The target is a DUF302 domain-containing protein from Catenuloplanes.

Target sequence: MSATARHLAFALQALGETTNDVAEFLTAGGWTGLRSDGRACPIAIYLSSVVPNISDVYVTPYELVVVTADGEEIDTVLPVGPSDFVSAFDDGAYDDLAAVITDEFGEVTDDLER

Starting minibinder: DRRRYYEELFEENREEIRYYAEYLKPYPFYVFRTLFWYLLRRGNYDELEELIRIVESGNPEALEAFLERIIEKAEAQ

Computed backbone of the complex, before any changes:
């Protein structure tokens, strides 16, 4: 198992075992994201921020795909807690983790415009 | 309430965390969000204090060894 894969597995474990634990973790860290967007999910933002040498991340309720800067592809199963979080978040839960910097057309805006 | 104490400590030191990120590359959020919160949630306060001392020392080799030790423990569970 590569060092990146070990760090990735630990980062996923650190999220927690339940939907609420995962949401609490992400909230404490300030990792917000877009609903129904595997590259911009709060978990994708978190992993891109904390695991070194990641060039691409894609997150679904059942699968995590990571491409490293070296071109290694890591494809793994998302643990139950993070998986349940992604499903709930994409269904509209946890508004405080939804990035408020996009308008209804998905364009990024500055937080200062609120 | 030891959990709340460490949570407030983290929030009070957000700008110092950013400062230490330049010393601790590539681990800034790994240290201050993932590792800190992981230990806090489990109540591992002795390891939290060790982490704080390592960060304050500015020693990246000690931090890397500490992180590796924590990962090894997590893998054994």
């Amino acid at each position: 198992m590569s060092a990146t894969a070990r760090h990735l597995a630990f980062a996923l474990q650190a999220l927690g075992e339940t939907t609420n634990d995962v949401a609490e973790f992400l909230t404490a860290g300030g990792w917000t994201g877009l609903r129904s967007d595997g590259r911009a999910c709060p978990i994708a933002i978190y992993l891109s921020s904390v695991v070194p040498n990641i060039s691409d991340v894609y997150v679904t309720p059942y699968e995590l795909v990571v491409v490293t800067a070296d071109g290694e592809e890591i494809d793994t199963v998302l643990p139950v807690g993070p998986s349940d979080f992604v499903s709930a978040f994409d269904d509209g839960a946890y508004d405080d983790l939804a990035a408020v910097i996009t308008d209804e057309f998905g364009e990024v805006t500055d937080d200062l415009e609120r | 309430d030891r959990r709340r104490y460490y949570e407030e400590l983290f929030e009070e030191n957000r700008e110092e965390i950013r400062y230490y990120a330049e010393y601790l590359k590539p681990y800034p959020f790994y240290v201050f969000r993932t590792l800190f919160w992981y230990l806090l949630r489990r109540g591992n306060y002795d390891e939290l204090e060790e982490l704080i001392r390592i960060v304050e020392s500015g020693n990246p080799e000690a931090l890397e060894a500490f992180l590796e030790r924590i990962i090894e423990k997590a893998e054994a569970q």

All structures and effects are computed rather than measured, and each outcome comes from comparing predicted interfaces.

The first variant is R3K+Q77T. Binder R3 forms a salt bridge with target E24, and binder Q77 grazes target Q13. The edits may leave the binder about as potent as the starting baseline in predicted binding. Neither new residue holds a contact, so the bridge seems dispensable. The baseline stays.

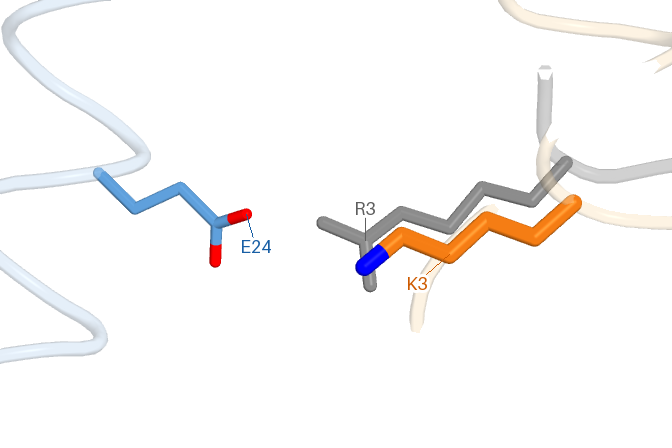
R3K near target E24, with the old side chain gray, the new one orange and the target residue blue. Throughout, dashed lines are the polar contacts of just the one model drawn; the discussion ignores those that don't recur across predictions.

I71E replaces a helix 4 isoleucine lying against target H7 and F10. If it is made, binding is expected to be far poorer. No reliable pose emerges, plausibly because a carboxylate cannot replace a closely fitted nonpolar side chain.

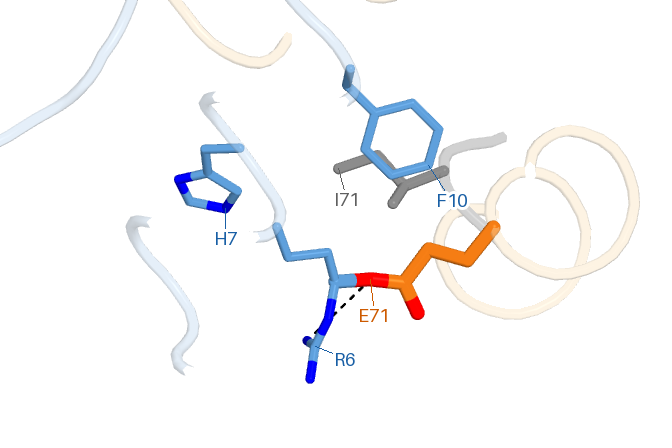
I71E beside target R6, H7 and F10.

R33K changes a helix 2 arginine that hydrogen-bonds to the target's A28 backbone and touches G29. When it is introduced, the predicted complex is essentially no different. Lysine bonds to the target's G29 backbone and contacts G29 and W31, apparently an adequate exchange in this background. The baseline keeps arginine.

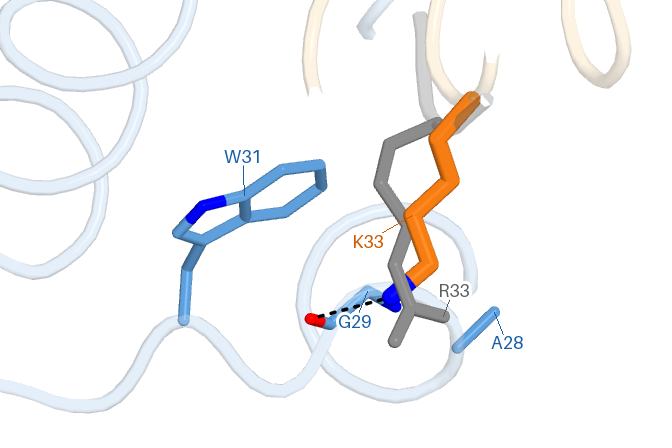
R33K beside target A28, G29 and W31.

Y30N replaces a helix 2 tyrosine that only brushes target V50. Predictions suggest it renders the binder more potent. Asparagine rests against target S49 and hydrogen-bonds to its backbone, so a short polar group seems to suit this spot. Binder Y27 and L67 also gain contacts with target P52 and F10, respectively. This variant becomes the baseline.

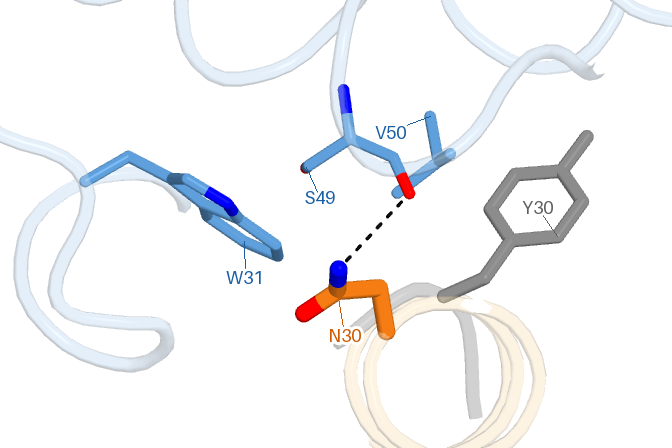
Y30N near target W31, S49 and V50, with the old binder laid onto the new pose.

In R14K+R41H, binder R14 skims target A28, while binder R41 bonds to the target's L15 and D21 backbones and pairs with E24. With both edits, binding is expected to be far poorer, and the binder cannot be placed reliably. Histidine probably lacks the reach for arginine's network, though neither edit is isolated.

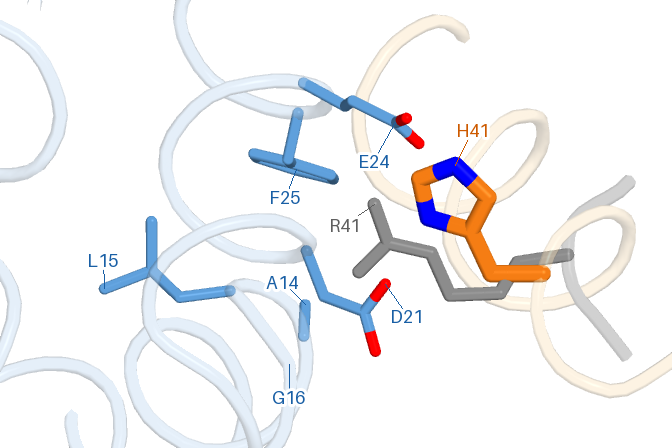
R41H near target L15, D21 and E24.

E8R+N30Y alters binder E8, which has no stable target contact, and removes the asparagine bonded to target S49. The modelled complex is weaker. Tyrosine touches target W31, S49 and V50 without that bond, and binder T34 loses target Y46. The reversal likely contributes, given the result for Y30N alone.

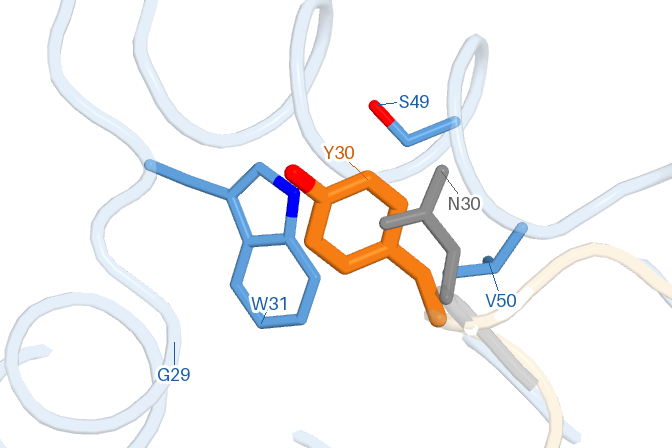
N30Y beside target W31, S49 and V50.

L35T shortens a helix 2 side chain resting on target F10. It may render the binder less potent, according to the prediction. Threonine scarcely reaches the ring, and the contacts gained with Y30N at binder Y27 and L67 vanish, as does binder N30's hydrogen bond. Nonpolar bulk appears useful here.

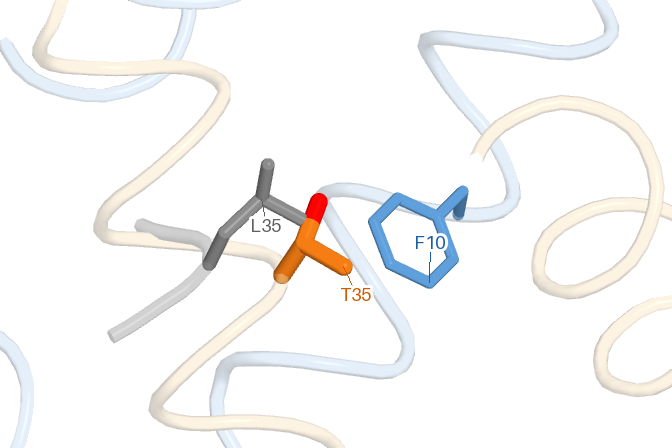
L35T beside target F10.

Y27R replaces a helix 2 tyrosine lying on target V50 and P52. If it is made, predicted binding is better. Arginine keeps the P52 contact and hydrogen-bonds to the V50 backbone, perhaps using a carbonyl exposed at the end of the target helix. Binder R3 loses its salt bridge. The edit joins the baseline.

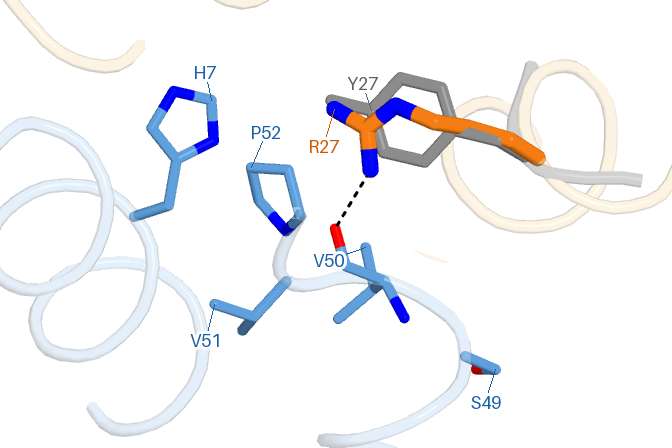
Y27R near target V50, V51 and P52.

I71L puts an isomer in place of the isoleucine against target H7 and F10. When it is introduced, the predicted complex is far weaker. Leucine touches the same residues, and binder R3 regains its bridge, so the contacts do not explain the loss. Isoleucine's exact shape may matter.

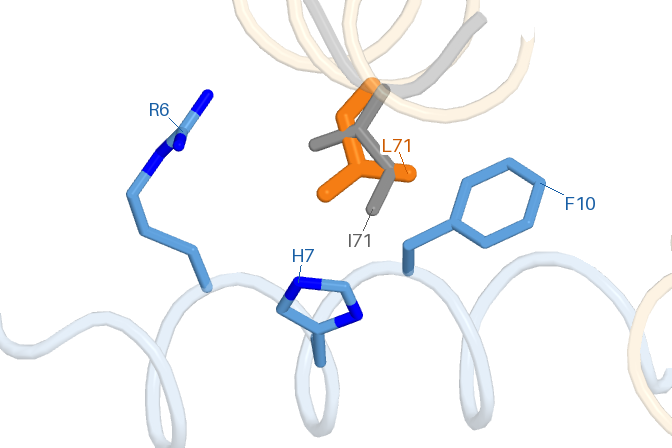
I71L beside target R6, H7 and F10.

R14I removes a helix 1 arginine that now bonds to the target's A28 backbone. The binder is predicted to remain about equally potent. Isoleucine makes no lasting contact, suggesting that the bond adds little. The baseline is unchanged.

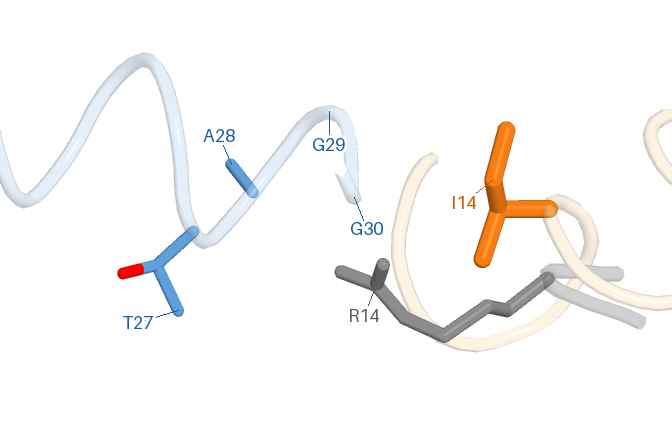
R14I near target T27, A28 and G29.

L67F enlarges a helix 4 residue touching target H7 and F10. With this edit, binding is expected to be better. Phenylalanine keeps both contacts and reaches target V50, probably filling the nonpolar surface more completely. Binder W37 gains a bond to the target's A28 backbone, while binder R41 loses its bridge to target E24. The edit is carried forward.

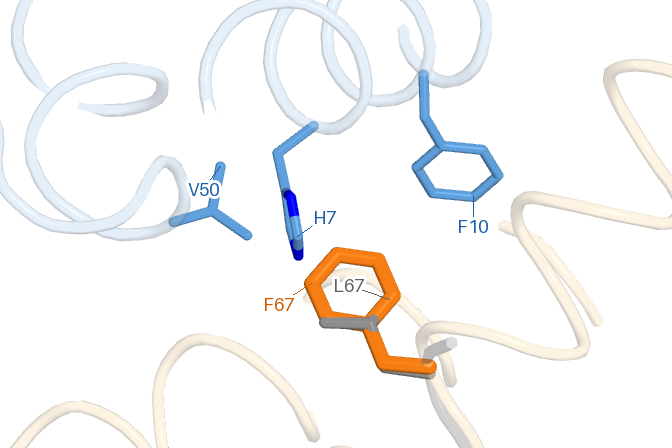
L67F beside target H7, F10 and V50.

E22F+N59D changes binder residues in helix 1 and a loop, neither in steady contact with the target. When the pair is introduced, the modelled complex is tighter. The new residues also lack stable contacts, leaving the gain unexplained and its source unresolved. Both enter the baseline.

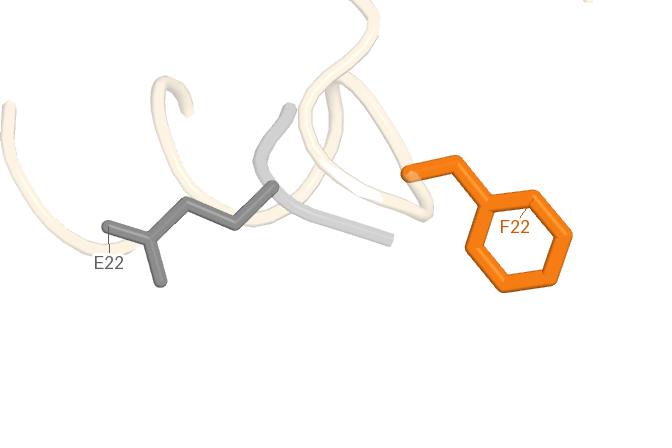
E22F, with the old binder laid onto the new pose and no target residue close enough to draw.

E72D+A74M alters helix 4, where E72 grazes target R6 and A74 sits against target F10. The pair may lower the binder's predicted potency. Aspartate forms a salt bridge with target R6, and methionine touches target F10 and Q13. These added contacts do not account for the loss, though crowding at position 74 is possible.

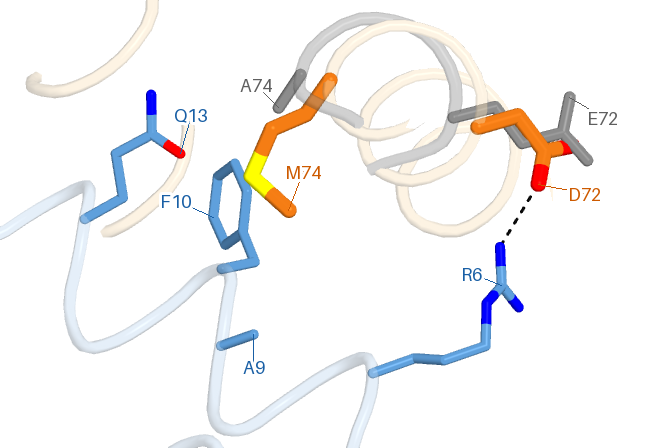
E72D+A74M near target R6, F10 and Q13.

R41K+A74K replaces the arginine bonded to the target's A14, L15 and D21 backbones and the alanine against target F10. If both edits are made, predicted binding is poorer. Binder K41 forms a salt bridge with target D21 but lacks the backbone bonds, while binder K74 touches target F10 and Q13. Either the lost bonds or the added bulk could be responsible.

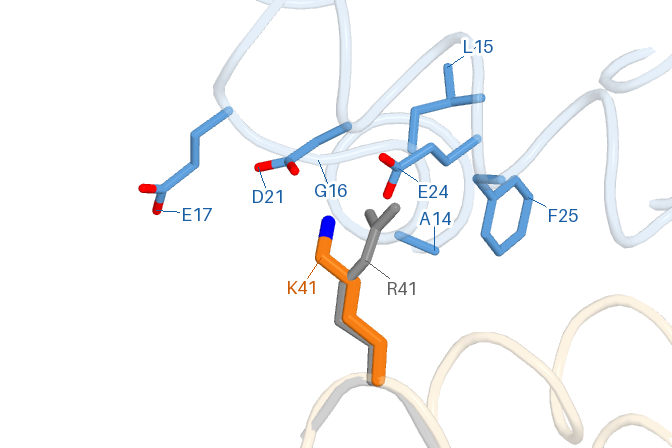
R41K near target A14, L15 and D21.

In R33G+E72T, binder R33 bonds to the target's G29 backbone and lies against G29 and W31, while binder E72 brushes target R6. The edited complex is predicted to be weaker. Glycine hardly reaches target W31, threonine bonds to target R6, and binder N30 and W37 lose their bonds to the target backbone. Losing arginine may outweigh the contacts gained elsewhere, but the edits are not separated.

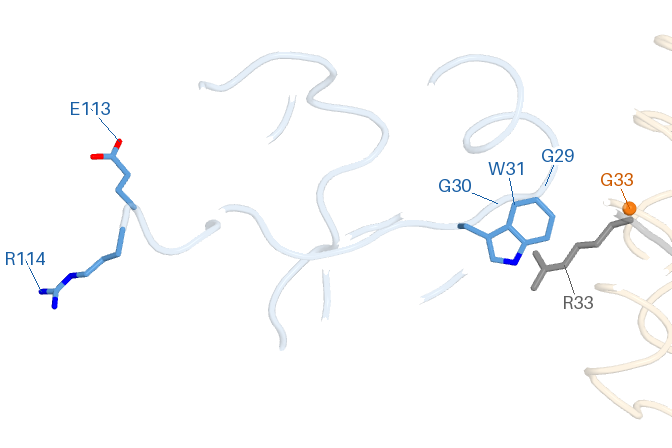
R33G near target G29, G30 and W31.

R18E+K25H changes binder R18, a helix 1 residue just touching target R114, and binder K25, a loop residue without stable contact. Together they may render the binder more potent in predicted binding. Glutamate only skims target G29 and G30, and histidine holds no contact. Reduced repulsion from target R114 is conceivable, but the contacts offer no clear explanation. Both edits join the baseline.

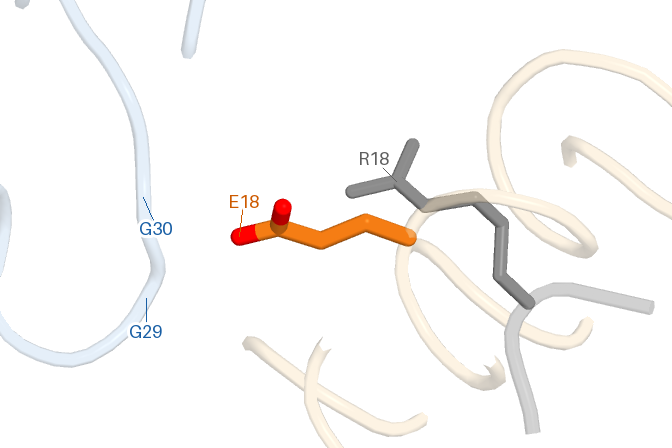
R18E near target G29 and G30, with the old binder laid onto the new pose.

R33K is tried on this baseline, where the arginine bonds to the target's G29 backbone and rests on W31. If it is made here, binding is expected to be far poorer. Lysine keeps those contacts, but neighbouring ones change, and binder W37 loses its bond to target A28. This hardly explains so large a drop. Since the same edit is neutral in the starting design, its effect seems to depend on the surrounding sequence.

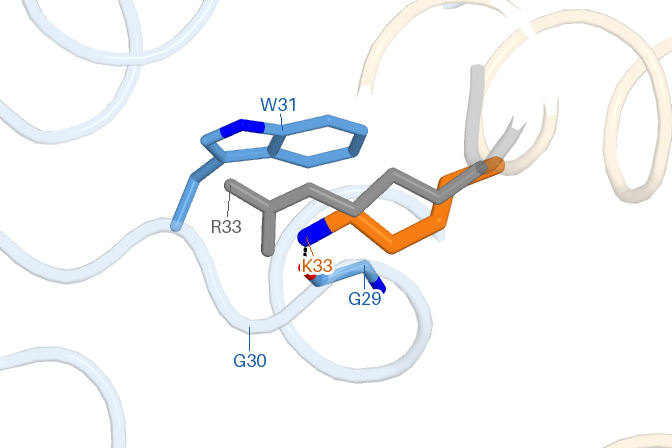
R33K beside target G29, G30 and W31.

The best design carries R18E+E22F+K25H+Y27R+Y30N+N59D+L67F. Its interface is modelled with confidence, and it is predicted to bind far better than the start.

Final sequence: DRRRYYEELFEENREEIEYYAFYLHPRPFNVFRTLFWYLLRRGNYDELEELIRIVESGDPEALEAFFERIIEKAEAQ

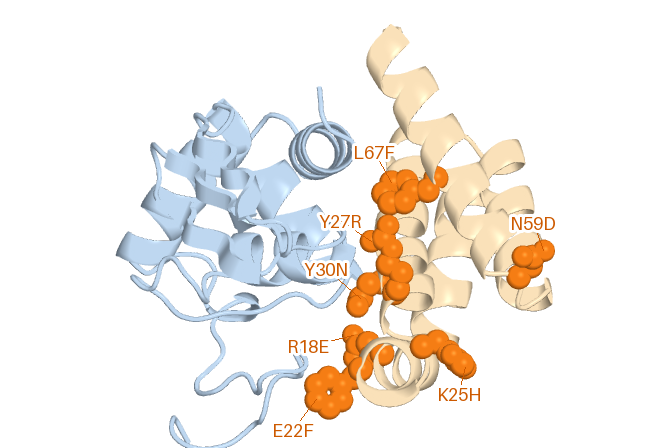
The final complex, with the target pale blue, the binder pale orange and side chains that differ from the start as orange spheres.

The predictions favor a nonpolar cluster around target F10, built from binder L35, Y38, F67, I70, I71 and A74. They prefer an aromatic ring at 67, leucine over threonine at 35, and isoleucine over both leucine and glutamate at 71. Binder T34 and W37 cover adjoining target surface, and binder E68 and E75 pair with target R6, though none of these four is varied.

They also favor polar side chains able to reach the target backbone: arginine at binder positions 27, 33 and 41, and a compact asparagine at 30, which ends up touching target S49 without its earlier bond. The contacts of binder R3 and R14 appear expendable. Lysine is an unreliable substitute at 33, and shorter side chains at 41 or bulkier ones at 74 are best avoided, although the evidence at those two positions comes only from paired edits.